Mutations in a minibinder designed against a GNAT family acetyltransferase

The binder covered a mixed surface on a GNAT family acetyltransferase from Gammaproteobacteria: aromatic and aliphatic side chains from strands, helices and loops, interspersed with acidic groups. The 92-residue starting design met this surface mainly through its first helix, with further contacts from its second and third helices and third strand. All structures and binding outcomes described here were computed by a predictive model, and none was measured.

Target sequence: MNAQLYKEFKIIEKAFWSEICENNIRIGDHTHCFMTPMDAPIFNFIYLRQGATENSFQQASTLFISQKKEHILVLPESLLSEFDSIIKQEGYTGDGMTTAMYLNLSETIYPTYQNNPCDIILTNHDLKQWAHPLRTAFPVGDDGTIVNEYIRYHQKALDNNANILHYALLVNGNPVSSLTLTLHENLARFDDIGTDIAYQGNGYASHLITHVLEFCNEQGIERCFLDASADGLELYRKFGFKSLFNYLSFIKNA

Starting binder sequence: MESEEEKRYKEALYAFLLRLFQSRRFGNGIKVKKVLENPENKKRFKDALRELVRTGEEQTLTFPLDDGSTLIITMRADGEEFYFTFEVKEPS

Predicted starting complex, target first:
Amino acid sequence: MNAQLYKEFKIIEKAFWSEICENNIRIGDHTHCFMTPMDAPIFNFIYLRQGATENSFQQASTLFISQKKEHILVLPESLLSEFDSIIKQEGYTGDGMTTAMYLNLSETIYPTYQNNPCDIILTNHDLKQWAHPLRTAFPVGDDGTIVNEYIRYHQKALDNNANILHYALLVNGNPVSSLTLTLHENLARFDDIGTDIAYQGNGYASHLITHVLEFCNEQGIERCFLDASADGLELYRKFGFKSLFNYLSFIKNA
Amino acid sequence: MESEEEKRYKEALYAFLLRLFQSRRFGNGIKVKKVLENPENKKRFKDALRELVRTGEEQTLTFPLDDGSTLIITMRADGEEFYFTFEVKEPS
């Protein structure tokens, strides 16, 4: 793993999560805790980095347990053999894998996509438009409660002057795709890339990503990062994104 | 005024949606989302969630994935709390 790319990934990842989460606590140099007021594991998590120890992990786990907070443990796949016994001993359950990816903007590939009519807007003054496509994450009913909480955390970040841009792609005035762009110095990170189920397969995600990458290039951004689920890997590779490393996630119920 | 069962169902659904939202970012939640986009699978899920609320007994759903693996959704109630896990089993 390229040490400079890993350093940059950690910088921009911290820039995003530090603005969204209520608390950002380091236990030693290599164990990072992020907490929100929510009791569910979505925004309560422990990152183990290279150099983390069993002792620092146990201190982090105890911190969440003492506050009765469900949380997620996230660690590079390369650390699993070192931590797998204590993870099981402490009652964590495996929850899958994501792939950290990067793009050198000078090496961007702009794939062909269906160029259907749409408008792309910056929605920092009305986050409901940006959040609307995120509701497609709830195929079995959604009263909007979870998305409204996510909006509140993003609004708090904006109120604190976070350099986070909330893009929405509109079709006939309806928000159908979204992307969260975090900027820090010459680095960028994408989060919350999603397209409404009814509008998928029409090139909208590719169109939105293209627009934002062009903006990043104009701003002098040198590298862009994201975390990809297995389903997103092929899409991001078409833009020239490359795999950096894999994260494993584990859930701890309160 | 809602029935107590309907309140509990909404609590269970909220707990599931939180786990789904988190797991789609870091884990198997994207597979769960894809599976539940199918209306018959969605109905199976909702029926199991109602049974969990009604009985308190653990519910397990399995769904075949395109690559031959199996997605397993486990639902538990423990006192007033609801818990969900999303596991993927590779074909033997």
């Amino acid at each position: 793993m390229n040490a400079q790319l890993y350093k940059e990934f950690k910088i921009i990842e911290k820039a995003f999560w530090s603005e969204i989460c209520e608390n950002n606590i380091r236990i030693g140099d290599h164990t990072h805790c992020f907490m929100t007021p929510m009791d569910a594991p979505i925004f309560n998590f422990i990152y183990l980095r290279q150099g983390a120890t069993e002792n620092s992990f146990q201190q982090a786990s105890t911190l969440f347990i003492s506050q009765k907070k469900e949380h997620i443990l996230v660690l590079p796949e390369s650390l699993l053999s070192e931590f797998d016994s204590i993870i099981k001993q402490e009652g964590y359950t495996g929850d899958g894998m994501t792939t950290a990816m990067y793009l050198n903007l000078s090496e961007t590939i702009y794939p062909t996509y269906q160029n259907n009519p749409c408008d792309i807007i910056l929605t920092n003054h009305d986050l409901k438009q940006w959040a609307h496509p995120l509701r497609t994450a709830f195929p079995v009913g959604d009263d909007g409660t979870i998305v409204n909480e996510y909006i509140r955390y993003h609004q708090k970040a904006l109120d604190n002057n976070a350099n986070i841009l909330h893009y929405a792609l509109l079709v006939n005035g309806n928000p159908v795709s979204s992307l969260t762009l975090t900027l820090h110095e010459n680095l960028a990170r994408f989060d919350d890339i999603g397209t409404d189920i009814a509008y998928q397969g029409n090139g909208y995600a590719s169109h939105l990503i293209t627009h934002v990458l062009e903006f990043c290039n104009e701003q002098g951004i040198e590298r862009c990062f994201l975390d990809a689920s297995a389903d997103g890997l092929e899409l991001y590779r078409k833009f020239g994104f490359k795999s950096l490393f894999n994260y494993l996630s584990f859930i701890k119920n309160a | 005024m809602e029935s107590e069962e309907e309140k509990r169902y909404k609590e269970a659904l909220y707990a599931f949606l939180l786990r789904l939202f988190q797991s789609r970012r870091f884990g198997n939640g994207i597979k769960v989302k894809k599976v539940l986009e199918n209306p018959e699978n969605k109905k199976r899920f909702k029926d199991a969630l109602r049974e969990l609320v009604r009985t308190g007994e653990e519910q397990t759903l399995t769904f075949p994935l395109d690559d031959g693996s199996t997605l397993i959704i486990t639902m538990r109630a423990d006192g007033e709390e609801f818990y969900f896990t999303f596991e993927v089993k590779e074909p033997s």

Each round mutated the baseline, meaning the best design up to that point, and was compared with it. Target residues are identified as such, and all others belong to the binder.

Round 1. Leu17→Gln/Leu18→Lys replaced two leucines in the first helix. Leu17 had rested against target Phe138, and Leu18 against target Ala40 and Ile146. By the model, the double mutant was more likely to bind, and it became the baseline. Gln17 kept the contact with target Phe138 and added a hydrogen bond to the backbone of target Asp142, while Lys18 stayed against target Ile146. Tyr14 also gained a hydrogen bond to target Glu149. Long polar side chains may have suited these positions by packing with their carbon stems while offering polar tips, but this round could not divide the credit between them.

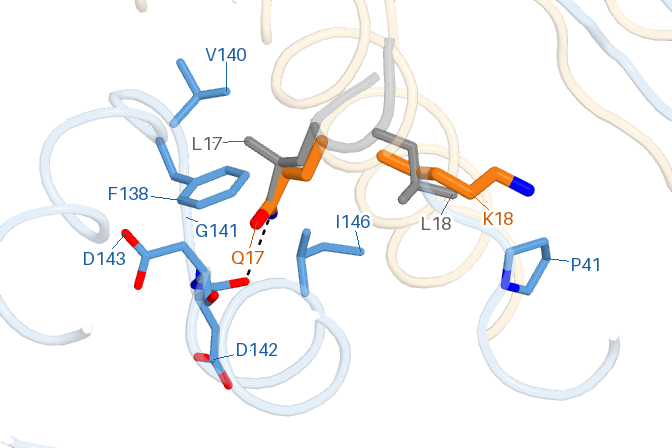
Leu17→Gln/Leu18→Lys near target Pro41, Phe138, Asp142 and Ile146, with old side chains in gray, new ones in orange and target residues in blue. These views use one predicted model apiece and draw its polar contacts as dashes; the text goes by what most predictions agree on, which may be fewer bonds.

Round 2. Ile30→Leu altered a second-helix residue that had only grazed target Ser229 and Asp231. The model judged this variant less likely to bind, and it was dropped. Leu30 retained just the faint contact with target Ser229, and elsewhere Phe16 and Lys42 ceased to pack against target Val140. Moving the side-chain branch may have shifted how the binder sat, although the local contacts explained little.

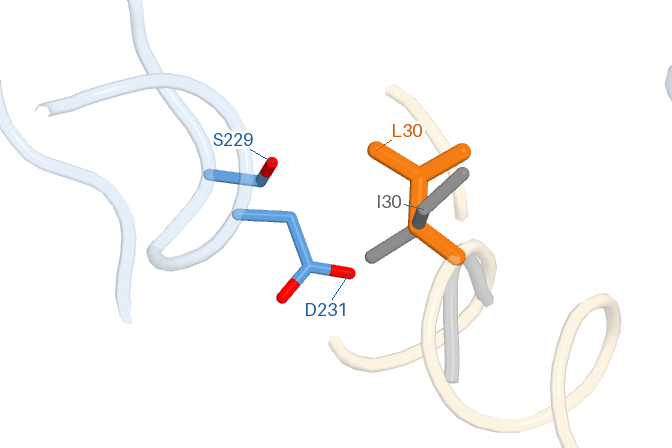
Ile30→Leu with target Ser229 and Asp231.

Round 3. Phe86→Tyr added a hydroxyl to a third-strand ring in marginal contact with target Gly94 and Asp95. Binding was predicted to be less likely, so Phe86 was retained. The tyrosine brushed the same residues, while Arg24 traded its packing against target Ala137 for a salt bridge with target Asp192. The contacts at position 86 did not account for the decline.

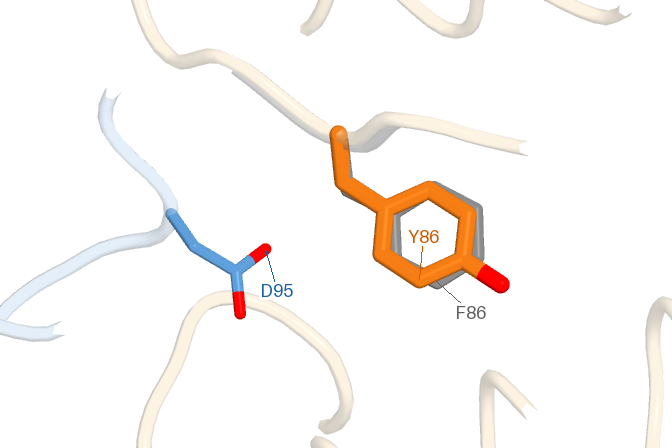
Phe86→Tyr with target Asp95.

Round 4. Gln17→Glu put a negative charge on the side chain that lay against target Phe138 and hydrogen-bonded to the backbone of target Asp142. The variant was about as likely to bind as the baseline in the model, and Gln17 stayed. Glu17 still lay against target Phe138, with its hydrogen bonding redirected to the backbone of target Val140 and Gly141. A loop backbone offers both donors and acceptors, which may be why it accommodated either side chain.

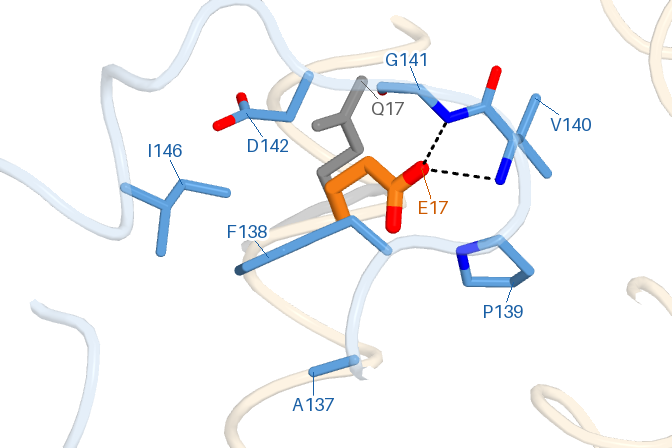
Gln17→Glu with target Phe138, Val140, Gly141 and Asp142.

Round 5. Ser23→Lys replaced a small first-helix residue that had hydrogen-bonded to target Asp95. The model found the mutant far less likely to bind, and it was discarded. The binder could not be placed on the target with confidence, so no new contacts could be assigned. Although a lysine might seem a natural partner for an aspartate, a site that fitted serine plausibly lacked room for so long a side chain.

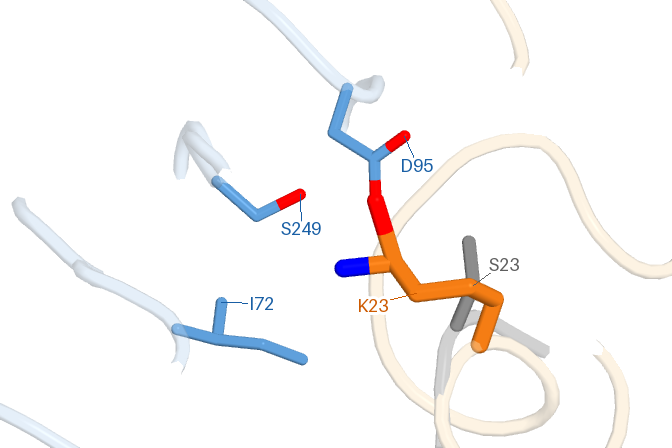
Ser23→Lys with target Ile72, Asp95 and Ser249.

Round 6. Phe84→Tyr modified a third-strand residue that had made only glancing contact with target Glu70 and Asn253. This design was more likely to bind, according to the model, and was carried forward. Tyr84 remained at the fringe, just reaching target Asn253, while Phe26 gained packing against target Phe43. The hydroxyl formed no evident bond with the target, so the benefit was presumably indirect.

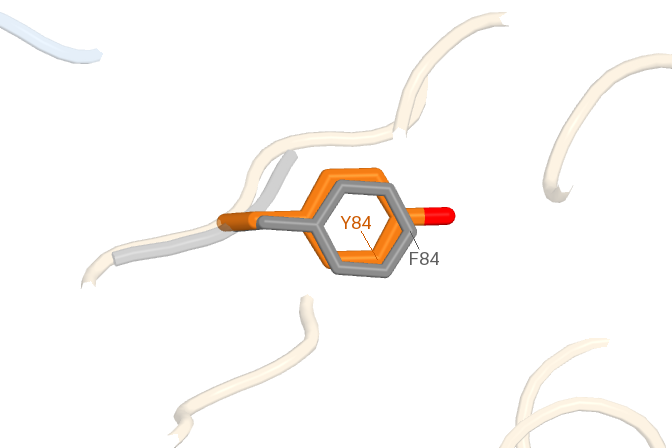
Phe84→Tyr, with no target residue near enough to be drawn.

Round 7. Phe26→Leu exchanged a first-helix aromatic residue for an aliphatic one. Phe26 had sat among target Trp17, Phe43, Phe45, Tyr47, Ile72 and Val74, with its backbone hydrogen-bonded to target Ser249. The mutation made binding less likely in the model and was not kept. Leu26 preserved the backbone bond but packed only against target Phe45 and Asp227. Gln22 also lost its hydrogen bond to the backbone of target Ile42 and its contact with target Phe43, and Ile30 parted from target Asp231. Leucine, though hydrophobic, was probably too small to fill this largely aromatic pocket.

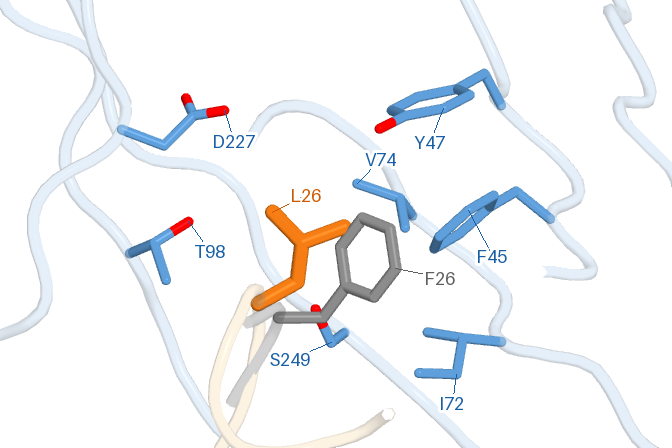
Phe26→Leu with target Phe45, Tyr47, Ile72, Val74, Asp227 and Ser249.

Round 8. Gln22→Glu changed a first-helix residue that had packed against target Ile42, Phe43 and Ile72 and hydrogen-bonded to the backbone of target Ile42. The model rated the result more likely to bind, making it the new baseline. Glu22 kept that packing and now bonded to the backbone of target Phe43. Lys18 gained contact with target Pro41, while Phe21 lost contact with target Ile42. A carboxylate is a good acceptor for a backbone amide, which may have outweighed the like charge of target Glu70 nearby.

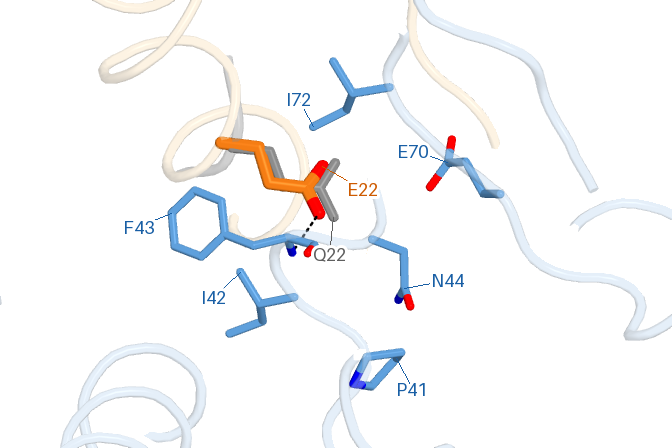
Gln22→Glu with target Ile42, Phe43, Glu70 and Ile72.

Round 9. Phe21→Tyr added a hydroxyl to a first-helix ring surrounded by target Phe43, Phe138, Ile146 and Tyr150. The tyrosine variant was predicted to be far less likely to bind, and the baseline stood. Tyr21 touched the same residues as well as target Ile42 and Ala137, while Tyr14 lost its packing against target Glu149. The added contacts may have reflected crowding, and burying a hydroxyl in such nonpolar surroundings was probably costly.

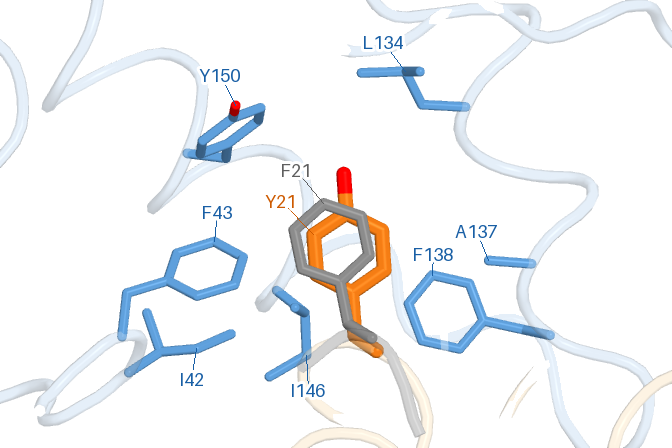
Phe21→Tyr with target Ile42, Phe43, Ala137, Phe138, Ile146 and Tyr150.

Round 10. Gln17→Leu restored the starting residue. In this baseline, the glutamine lay against target Phe138 and hydrogen-bonded to the backbone of target Gly141. The modelled likelihood of binding was essentially unchanged, and Gln17 remained. Leu17 gave up the hydrogen bond and packed against target Phe138 and Val140. The position thus seemed tolerant, with leucine, glutamine and glutamate all reaching target Phe138. This pointed to Lys18 as the likelier source of the gain in round 1, although the baseline had changed in between.

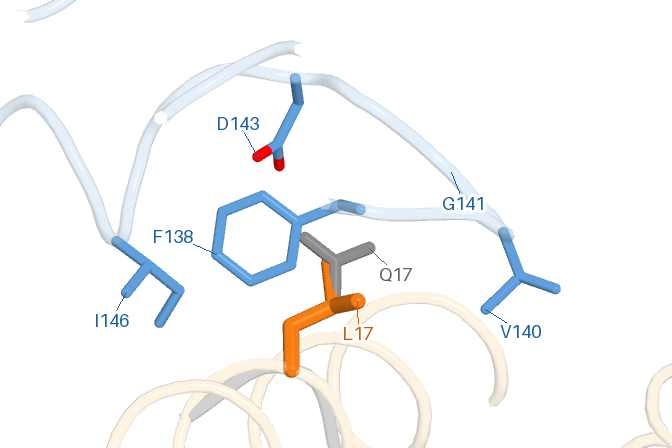
Gln17→Leu with target Phe138, Val140 and Gly141.

Round 11. Leu20→Phe/Glu22→Asp enlarged one first-helix side chain and shortened another. Leu20 had rested on target Pro139, while Glu22 had contacted target Ile42, Phe43 and Ile72 and bonded to the target backbone. Together the mutations left the design far less likely to bind by the model, and neither was adopted. Phe20 touched target Phe138 and Pro139, but Asp22 made no consistent contact. Lys18 shifted toward target Asp39 and Ala40, losing its packing against target Pro41 and a salt bridge with target Glu70. Aspartate was plausibly too short to reach the backbone site, though the added bulk at position 20 could also have been responsible.

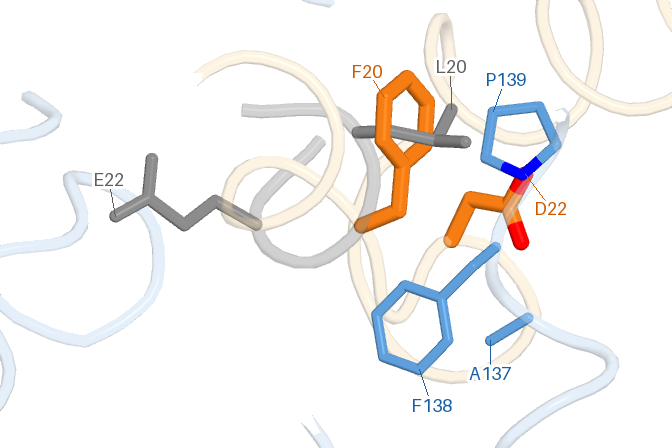
Leu20→Phe/Glu22→Asp, with the old binder overlaid on the new pose, near target Ala137, Phe138 and Pro139.

Round 12. Lys42→Val/Phe86→Leu combined mutations in the third helix and third strand. Lys42 had hydrogen-bonded to the backbone of target Pro139, and Phe86 had skimmed target Gly94 and Asp95. In the model, binding became far less likely, and the pair was set aside. Val42 only brushed target Pro139 and Val140, while Leu86 kept the faint contacts of its predecessor. Among other shifts, Glu22 lost its bond to the backbone of target Phe43. The lost hydrogen bonds offered one explanation, but position 86 had already proved sensitive in round 3, so neither mutation could be singled out.

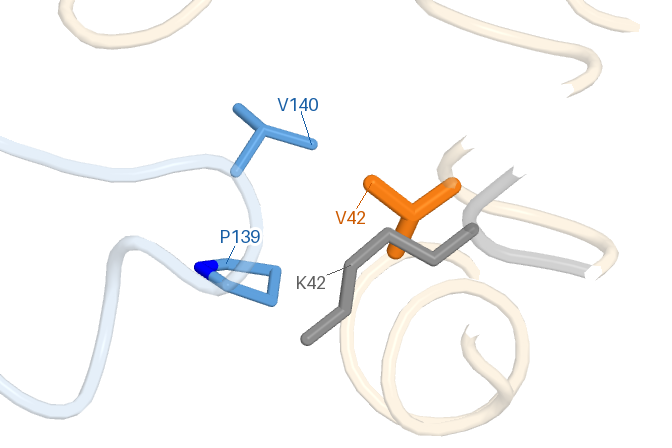
Lys42→Val with target Pro139 and Val140.

Round 13. Phe26→Asn put a small polar residue in place of the ring that contacted target Trp17, Phe43, Phe45, Ile72 and Val74. The model considered this design far less likely to bind, and Phe26 was kept. Asn26 lay against target Ser249 and formed a backbone-to-backbone hydrogen bond with target Met97, but the hydrophobic packing was gone. With round 7, this suggested that the pocket favored both size and nonpolar character, since leucine preserved part of the packing and asparagine none of it.

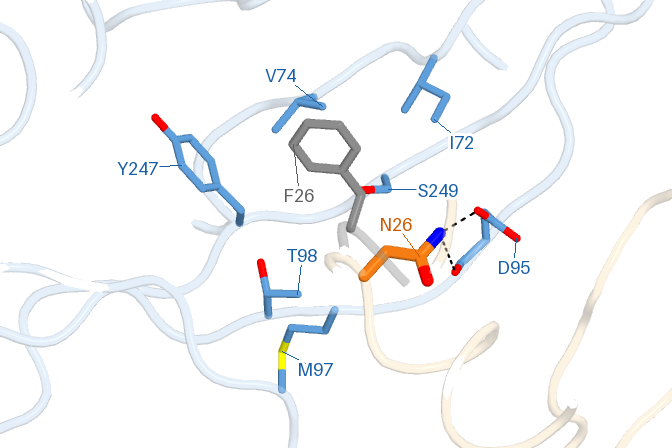
Phe26→Asn with target Ile72, Val74, Met97 and Ser249.

Round 14. Arg19→Lys/Ser23→His changed two first-helix partners of target Asp95. Arg19 had formed a salt bridge with it while leaning on target Ile251, and Ser23 had hydrogen-bonded to it. The prediction was that this mutant was far less likely to bind, so the baseline was unchanged. Lys19 lost the salt bridge and scarcely reached target Ile251. His23 kept a hydrogen bond to target Asp95 and packed against both that residue and target Ile251, while Glu22 lost its hold on target Phe43. A larger residue at position 23 may have displaced the helix, consistent with round 5, but its effect could not be separated from the loss of arginine.

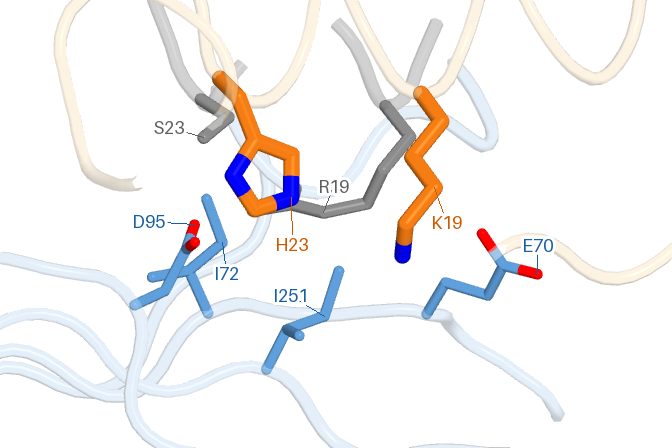
Arg19→Lys/Ser23→His with target Glu70, Ile72, Asp95 and Ile251.

The best design overall was the one from round 8, which carried Leu17→Gln/Leu18→Lys/Gln22→Glu/Phe84→Tyr. By the model it was far more likely to bind than the starting design, and its interface was predicted with confidence.

Final binder sequence: MESEEEKRYKEALYAFQKRLFESRRFGNGIKVKKVLENPENKKRFKDALRELVRTGEEQTLTFPLDDGSTLIITMRADGEEFYYTFEVKEPS

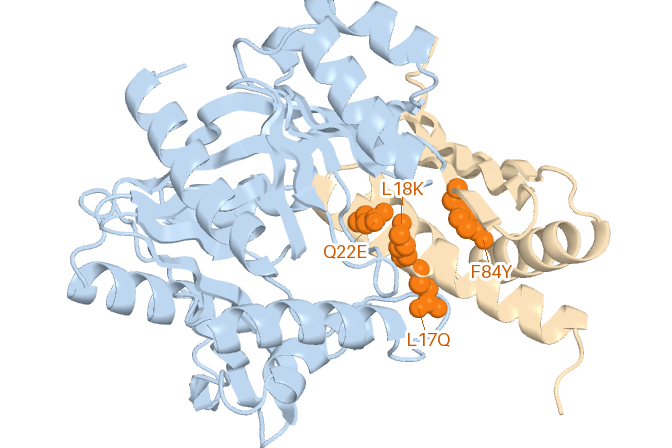
The whole final complex, with the target in pale blue, the binder in pale orange and the side chains that differ from the start as orange spheres.

Against this target, the predictions favored an interface carried by the first helix and anchored by two phenylalanines: Phe21 among target Phe43, Phe138, Ile146 and Tyr150, and Phe26 among target Trp17, Phe43, Phe45, Ile72 and Val74. Between them, they favored a glutamate at position 22, reaching the backbone of target Phe43, and a small hydrogen-bonding serine at position 23, facing target Asp95. Lys18 and Arg19, paired with target Glu70 and Asp95 respectively, were supported only by double mutants, as were Leu20 and Lys42 at target Pro139. Position 17 accepted nonpolar, polar or acidic side chains. At the fringe, Ile30, Tyr84 and Phe86 were preferred for reasons the contacts left unclear. The predictions argued against a hydroxyl on the ring at position 21, a smaller or polar residue at 26, a large residue at 23 and, less certainly, a shorter acid at 22.